# Mutating a minibinder against LAMTOR2

Our target is the Ragulator complex protein LAMTOR2 homolog from Arthropoda.

Target sequence: MLKPRALVDILNQANTGGVRSSLLLNQDGVLLAFSGAVNREFKDARVKSAIASTVWNAYERTGRAAFNESGLNTLLIENDEGVCVVTKVSSLLLCLFADEGVGFGILKAKAEIIAKYLEEPLQKVSAC

Starting minibinder: EEESLRFSFIFRSEDGLIVRLIIEYRNFPDEEIEYIKGKKSSIEKIKKESKKLGKIILKAIKILKEAR

The two are predicted to dock like this:
């Protein structure tokens, strides 16, 4: 029914323009799908997943306490090794990891496009 | 048009590591976003959480750099 290969193929479309790897996680930080150009990105993926989900959940919870009905839309974390953008698709988290210097607007726009491509494959396993 | 509220923070460790966070919340009604901008307790909650998360992120980055 749901093919992991189809999710990876969509994630791989994100790996251009400075994006090195793409991850799909559940909200507990469990890595469900990965696409990356180098093996080192895969080895770090589980730790990166845990960090991304932890930070996302904290801001989503804090945002509810602070703003009521607002939803966390985008999270970006940047350091000297690169930049990570996180957004939600269905009940899952999409993460893109890119080289330093890739701008927030470009990375956010790419994440939104990839998230839209993921919606159809994910509809069969999530409550819509 | 979409209404959003965006926060940007920079954290620095004593070792010179720097992390920038950008957080964006969406789906505010127009009238609600002006009220929220004026609500200092709500903004302070985001600031307090960001300080805690900045420390966590800096520690995690250090661990990844040490290739553990």
């Amino acid at each position: 029914m749901l093919k992991p290969r189809a999710l990876v193929d969509i994630l791989n479309q994100a790996n251009t323009g400075g994006v090195r790897s793409s991850l799909l996680l559940n909200q507990d930080g469990v890595l469900l799908a990965f696409s990356g150009a180098v093996n080192r990105e895969f080895k770090d993926a589980r730790v990166k997943s845990a960090i991304a989900s932890t930070v996302w959940n904290a801001y989503e919870r804090t945002g509810r306490a602070a703003f009521n009905e607002s939803g966390l839309n985008t999270l970006l974390i940047e350091n000297d090794e690169g930049v990570c953008v996180v957004t939600k698709v269905s009940s899952l988290l999409l993460c893109l990891f890119a080289d330093e210097g890739v701008g927030f607007g470009i990375l956010k726009a790419k994440a939104e496009i990839i998230a839209k491509y993921l919606e159809e494959p994910l509809q069969k396993v999530s409550a819509c | 048009e979409e209404e959003s509220l965006r926060f940007s923070f920079i954290f620095r460790s004593e070792d010179g590591l720097i992390v920038r966070l950008i957080i964006e919340y969406r789906n505010f009604p127009d009238e609600e976003i002006e009220y929220i901008k004026g609500k200092k307790s709500s903004i302070e909650k985001i600031k307090k959480e960001s300080k805690k998360l900045g420390k966590i992120i800096l520690k995690a980055i250090k661990i990844l750099k040490e290739a553990r």

All the structures and binding effects we discuss are computed predictions, and none comes from a laboratory measurement.

## Ile22Thr/Tyr25His/Ile36Ala/Ile46Glu

We begin with Ile22Thr/Tyr25His/Ile36Ala/Ile46Glu in the binder, and the modelled interface deteriorates sharply. In the parent, our best design so far, Ile22 rests on target Leu76 and Phe104, while binder Tyr25, Ile36 and Ile46 gather around target Phe67. The mutant cannot be placed with confidence, so we can only infer that losing so much hydrophobic surface is costly.

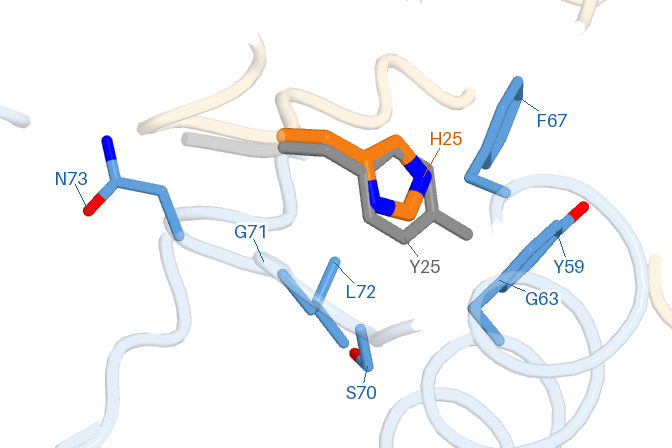
Tyr25His, with the old side chain gray, the new one orange, and target residues including Tyr59, Phe67 and Leu72 blue. Each close-up shows one of several predicted models, with close polar atoms joined by dashes; the discussion ignores those that don't recur across predictions.

## Ile18Ser/Lys45Arg/Glu49Asp/Leu53Arg

Returning to the parent, we try Ile18Ser/Lys45Arg/Glu49Asp/Leu53Arg, which the calculation disfavors. Look at the binder's second helix, where Leu53 lies against target Val55, Ala58 and Tyr59. Arginine makes new hydrogen bonds, but leaves Val55 and approaches target Arg61, which may repel it. Binder residue 45 also loses its hydrogen bond to the backbone of target Ala65, so the blame may be shared.

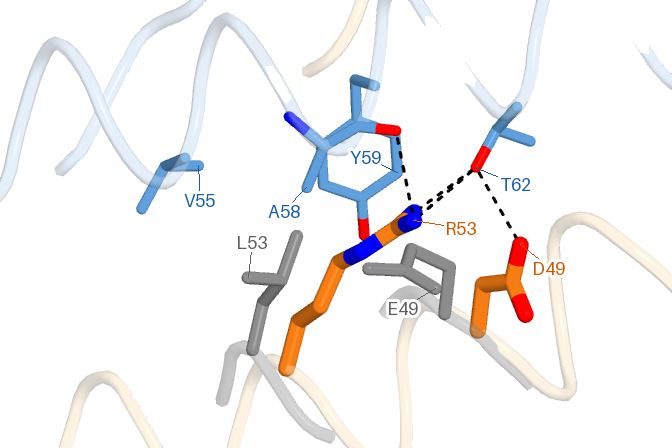
Leu53Arg and Glu49Asp beside target Val55, Ala58, Tyr59 and Thr62.

## Leu5Phe/Tyr25Phe/Phe28Trp/Lys45Gly

Leu5Phe/Tyr25Phe/Phe28Trp/Lys45Gly is strongly disfavored. On the binder's second strand, Tyr25 hydrogen-bonds to the backbone of target Tyr59, and phenylalanine has no hydroxyl to do that. Binder Trp28 keeps contact with target Phe67, but Phe5, on our first strand, loses it. Glycine at 45 gives up packing against target Ala65 and Ala66 and may also loosen its own helix.

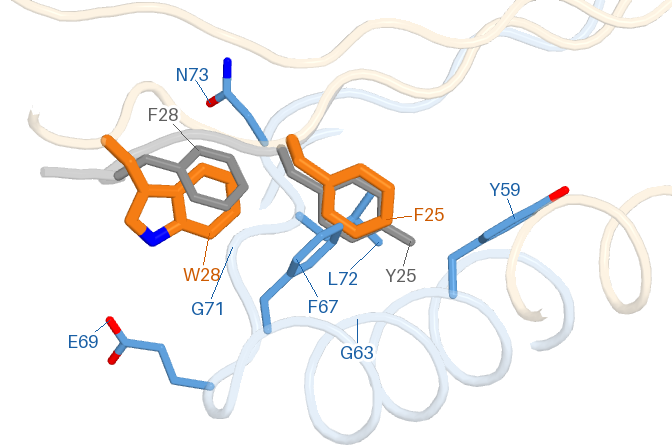
Tyr25Phe and Phe28Trp with target Tyr59, Phe67 and Gly71.

## Leu5Arg/Leu21Tyr

With Leu5Arg/Leu21Tyr, the modelled interface deteriorates badly. Binder Tyr21, on the second strand, touches target Tyr59 and Ile77 just as leucine does. Arginine at 5, however, abandons target Phe67, and salt bridges to target Glu81 and Glu112 disappear elsewhere. We cannot separate the two mutations' effects.

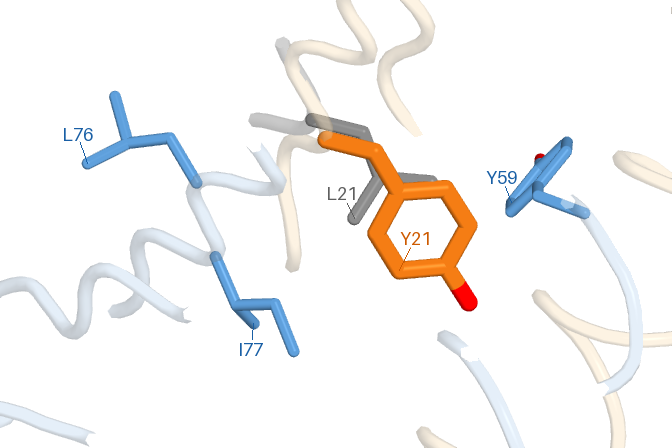
Leu21Tyr next to target Tyr59, Leu76 and Ile77.

## Arg20His/Ile46Tyr

The calculation disfavors Arg20His/Ile46Tyr. Binder residue 20 keeps its backbone pairing with target Glu78, but its salt bridge becomes an ordinary hydrogen bond. Tyrosine at 46 spreads onto target Gly63 and Ala66, while binder Phe28 loses target Phe67. Perhaps the bigger ring gains its contacts at a neighbor's expense.

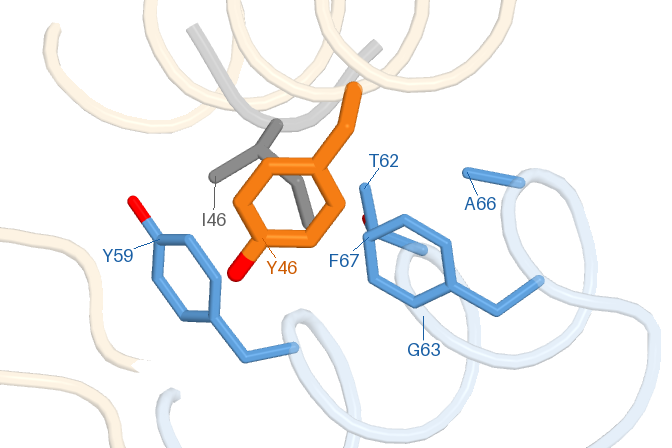
Ile46Tyr among target Thr62, Gly63, Ala66 and Phe67.

## Glu24Met/Ser42Glu/Leu53Phe/Lys65Asp

Next comes Glu24Met/Ser42Glu/Leu53Phe/Lys65Asp, and the modelled interface deteriorates greatly. Notice the charge reversal. Binder Lys65, late in the second helix, forms salt bridges with target Asp80 and Glu81, whereas aspartate puts like charges together. Binder Glu42 loses serine's hydrogen bond to target Ala66, and our Phe53 leaves target Val55 and Tyr59. Methionine at 24 trades a salt bridge with target Lys108 for packing, an exchange we cannot judge in this company.

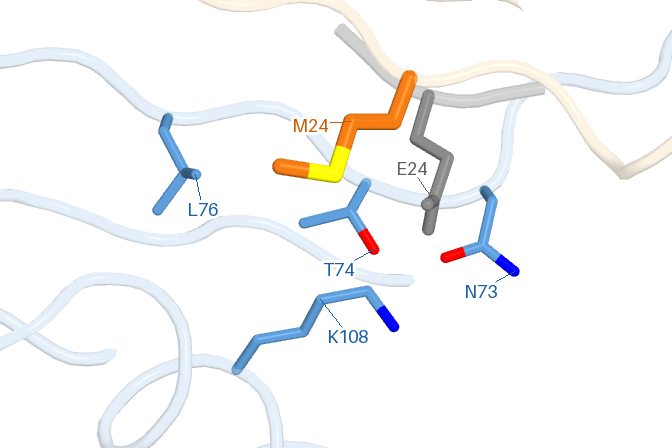
Glu24Met facing target Asn73, Thr74, Leu76 and Lys108.

## Phe9Leu/Val19Tyr

Phe9Leu/Val19Tyr is heavily disfavored by the calculation. Both strand residues only graze the target in the parent. The new tyrosine settles on target Asn79, but binder Ile61 loses that contact, and our Leu64 and Lys65 lose target Asp44 and Asp80, respectively. These mutations may disturb how the binder's helix sits on its own sheet.

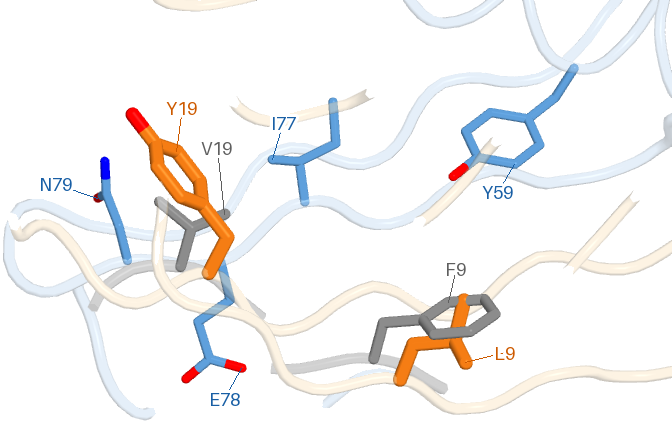
Val19Tyr and Phe9Leu with target Tyr59, Ile77, Glu78 and Asn79.

## Leu5Tyr/Arg20Met

Leu5Tyr/Arg20Met brings a large deterioration in the modelled interface. The binder shifts, and neither new residue holds a steady contact. Position 5 loses target Phe67, while position 20 loses both its salt bridge and its backbone pairing with target Glu78. Plausibly, arginine's charge helps hold the strand in place.

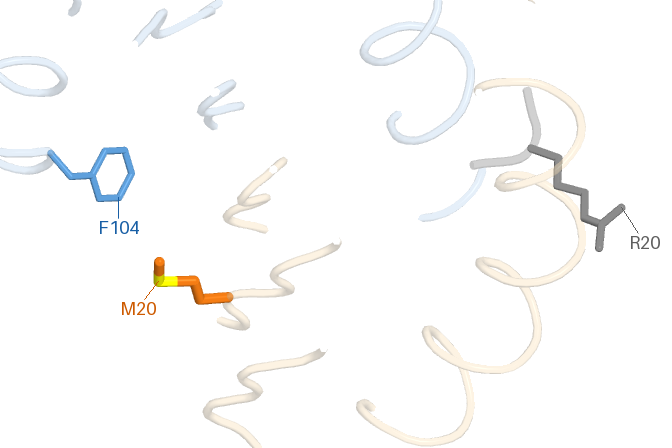
Arg20Met and target Phe104, with the old binder superimposed on the new pose.

## Ile18Thr/Lys39Asn/Leu53Asn/Lys65Arg

Now take Ile18Thr/Lys39Asn/Leu53Asn/Lys65Arg: the modelled interface improves. Binder Arg65 preserves the salt bridges to target Asp80 and Glu81. Asparagine at 53 stays against target Val55 and Tyr59 while releasing Ala58, and nearby binder Glu49 gains packing on Tyr59 and a hydrogen bond to target Thr62. Our Thr18 hardly reaches the target, and Asn39, in a loop, makes no lasting contact. No single mutation can take the credit, and all four go into the new parent.

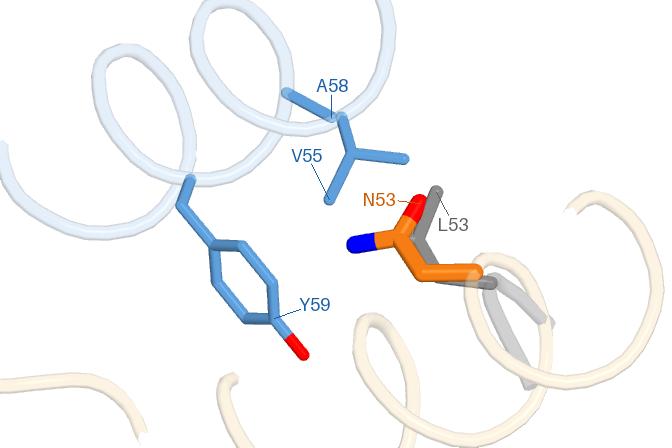
Leu53Asn against target Val55, Ala58 and Tyr59.

## Ile23Val/Ser42Asp

Against that parent, Ile23Val/Ser42Asp is disfavored. Valine on the binder's second strand still reaches target Tyr59. Aspartate, early in our second helix, loses serine's hydrogen bond to the target Ala66 backbone and its contact with Phe67. An acid probably suits this nonpolar patch poorly, consistent with glutamate earlier.

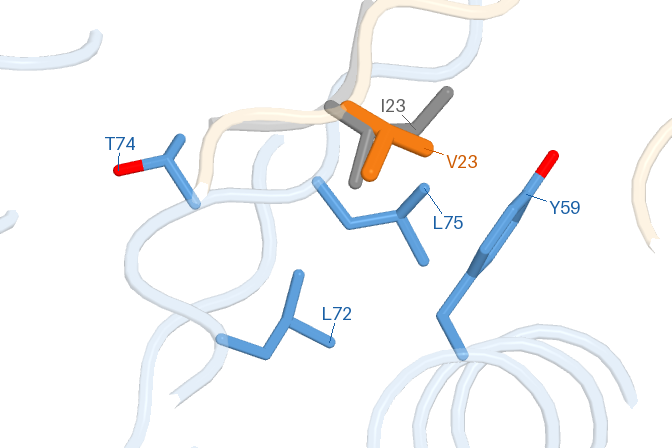
Ile23Val near target Tyr59, Leu72, Thr74 and Leu75.

## Ile22Met/Tyr25Leu/Glu49Val/Ile56Ser

The modelled interface deteriorates with Ile22Met/Tyr25Leu/Glu49Val/Ile56Ser. Binder Met22 keeps isoleucine's contacts, and position 56 remains marginal. Leucine at 25 still touches target Phe67 but loses Tyr59 and Gly63, while valine at 49 cannot hydrogen-bond to target Thr62. Tyrosine's combination of reach and hydroxyl looks hard to replace.

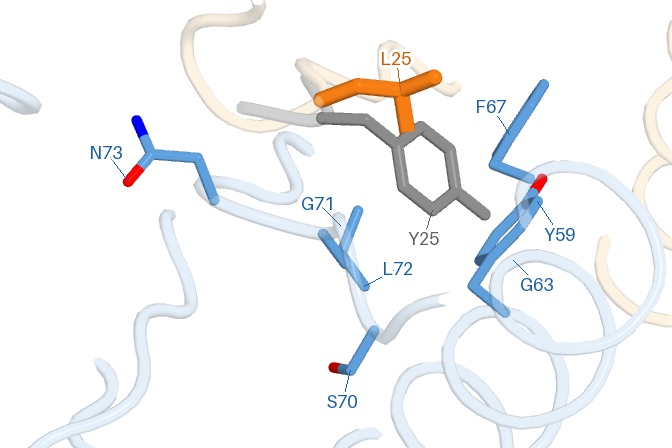
Tyr25Leu amid target Tyr59, Gly63, Phe67 and Leu72.

## Phe28Tyr/Ile46Glu/Ser50Thr/Arg65Phe

The calculation strongly disfavors Phe28Tyr/Ile46Glu/Ser50Thr/Arg65Phe. Binder Phe65 finds new packing on target Asn79, Gly82, Val83 and Cys84, but forfeits the salt bridges. Target Phe67 loses our residue 28 and has a charged neighbor at 46. Binder residues 25 and 50 also stop hydrogen-bonding to target Tyr59. The new packing apparently cannot repay those losses.

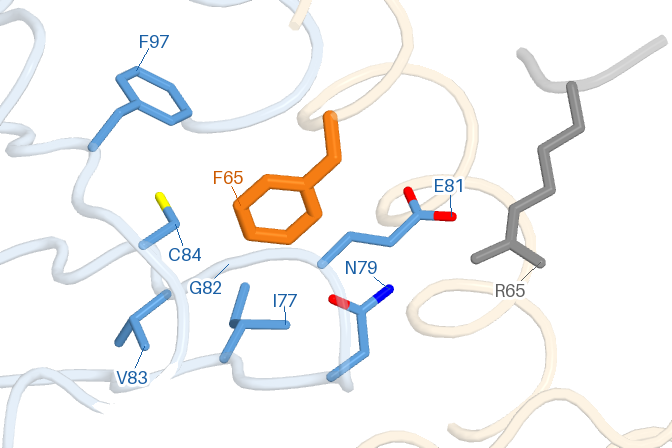
Arg65Phe with target Asn79, Glu81, Val83 and Cys84, the old binder overlaid on the new pose.

## Glu32Gln/Ile46Leu/Asn53Leu/Arg65Leu

Glu32Gln/Ile46Leu/Asn53Leu/Arg65Leu comes out disfavored. There are gains: glutamine in our first helix hydrogen-bonds to the target Phe67 backbone, and leucine at 53 recovers target Ala58. But binder Leu46 loses Phe67, our Glu49 loses its bond to target Thr62, and leucine at 65 cannot form salt bridges. So this is no clean test of restoring Leu53.

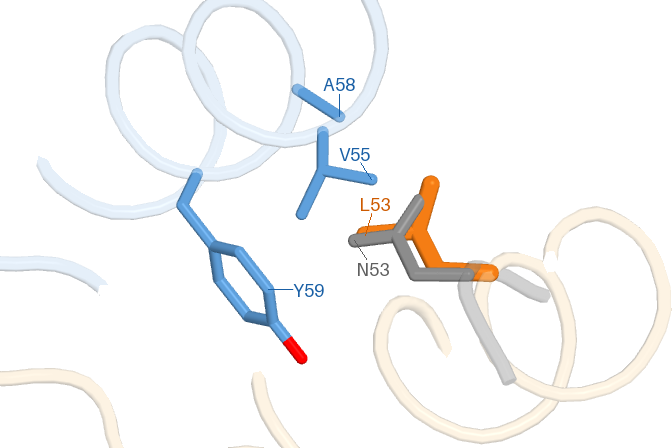
Asn53Leu beside target Val55, Ala58 and Tyr59.

## Ile23Val/Glu24Leu/Lys45Glu/Asn53Asp

For Ile23Val/Glu24Leu/Lys45Glu/Asn53Asp, the modelled interface deteriorates severely. Binder Val23 adds contact with target Leu75, and leucine at 24 replaces polar side-chain bonds with packing on target Thr74 and Lys108. Our Glu45 nearly lets go of target Ala65 and Ala66. Aspartate at 53 gains a salt bridge to target Arg61 but leaves Val55 and Tyr59, which may unseat the helix.

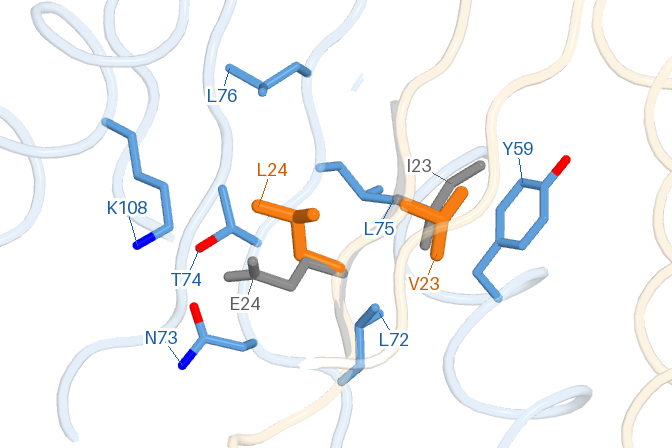
Glu24Leu and Ile23Val with target Tyr59, Thr74, Leu75 and Lys108.

## Leu21Val/Asn53Asp

What about Leu21Val/Asn53Asp? The calculation disfavors it. Binder residue 21 exchanges target Ile77 for Tyr59. Aspartate at 53 again hydrogen-bonds to target Thr62 and leaves Val55, while binder Ser42 loses its packing on target Ala66 and Phe67. Every mutant whose residue 53 leaves Val55 has fared poorly, which suggests that this contact matters.

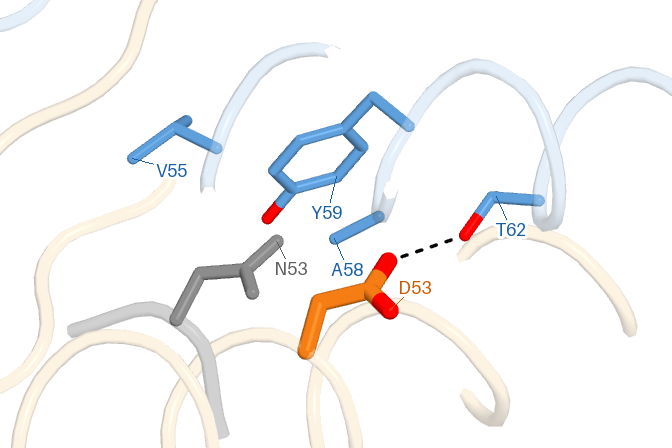
Asn53Asp alongside target Val55, Ala58, Tyr59 and Thr62.

## Glu24Met/Ser42Phe

Glu24Met/Ser42Phe is favored by the calculation. Binder Met24 keeps the backbone pairing with target Asn73 and Thr74, gives up glutamate's side-chain hydrogen bond and salt bridge, and lies across target Thr74, Phe104 and Lys108. Remember that lysine has a long nonpolar stem. Phenylalanine at 42 sacrifices serine's hydrogen bond but covers target Thr62 as well as Ala66 and Phe67.

Both mutations exchange polar bonds for hydrophobic contact, a plausible source of the gain. We have also seen Met24 in a strongly disfavored mutant, and neither change is tested alone. The pair joins the parent.

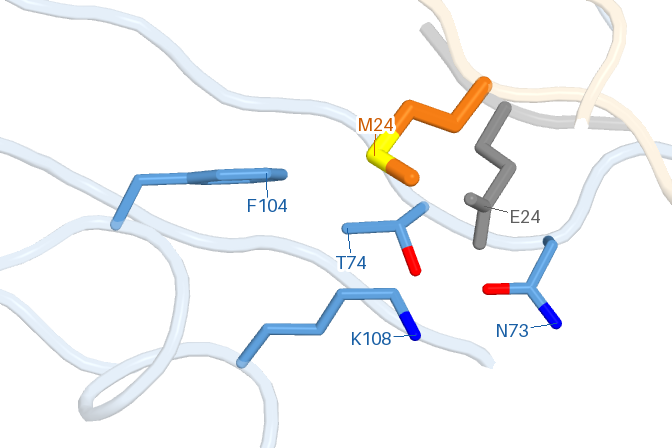
Glu24Met against target Asn73, Thr74, Phe104 and Lys108.

## Glu49Gln/Ala60Leu/Arg65Ala/Arg68Gln

With Glu49Gln/Ala60Leu/Arg65Ala/Arg68Gln, the modelled interface deteriorates. Binder Gln49 settles on target Ala58 and Tyr59, and leucine at 60 retains target Ile51. Alanine at 65, though, loses target Asp80 and Glu81. Glutamine at our terminal position 68 removes a like-charge approach to target Arg40, but also a salt bridge to Glu81. The lost charge pairing is the likeliest cost.

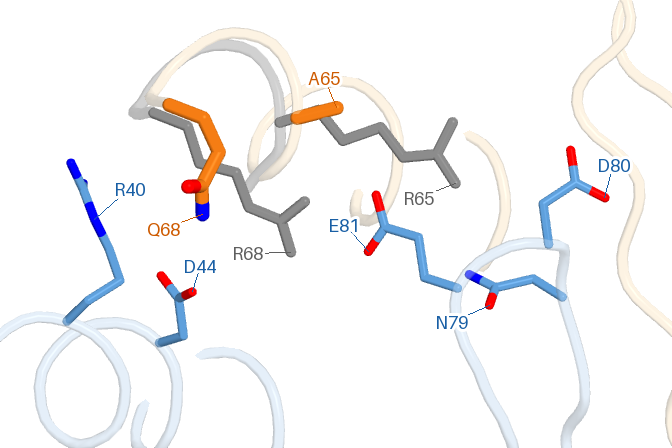
Arg68Gln and Arg65Ala near target Arg40, Asp80 and Glu81.

## Ile18Thr/Glu24Met/Lys39Asn/Ser42Phe/Leu53Asn/Lys65Arg

These six mutations give our best design. The calculation favors it by a wide margin over the start and predicts its interface with confidence.

Final sequence: EEESLRFSFIFRSEDGLTVRLIIMYRNFPDEEIEYIKGNKSFIEKIKKESKKNGKIILKAIKILREAR

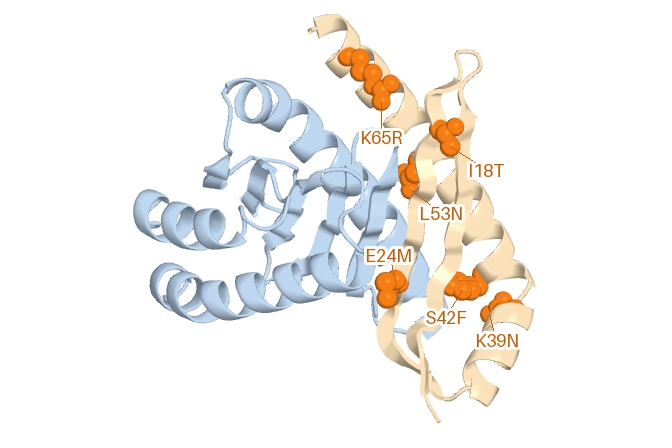
The final complex, with the target pale blue, the binder pale orange and side chains that differ from the start as orange spheres.

So what does this target want? Our mutations always come in groups, so the lessons are inferences. The predictions favor a binder strand, residues 20 to 26, whose backbone pairs with the target between Gly71 and Glu78. Along it, they favor arginine at 20 for target Glu78, aliphatic side chains at 21 to 23, and methionine at 24 reaching target Phe104. Tyrosine at 25 supplies both packing and a hydrogen bond to the target Tyr59 backbone.

Around target Phe67 and its helix, they favor a hydrophobic cluster of binder Leu5, Phe28, Ile36, Phe42 and Ile46. Further along our second helix, they favor Ser50 hydrogen-bonding to target Tyr59, a modest, uncharged residue at 53 that stays on target Val55, and a positive charge at 65 facing target Asp80 and Glu81.

The predictions argue against acids at binder positions 42 and 46, charged or aromatic residues at 5 and 53, replacing Tyr25, and removing the positive charge at 20 or 65, even when the substitute finds new contacts of its own.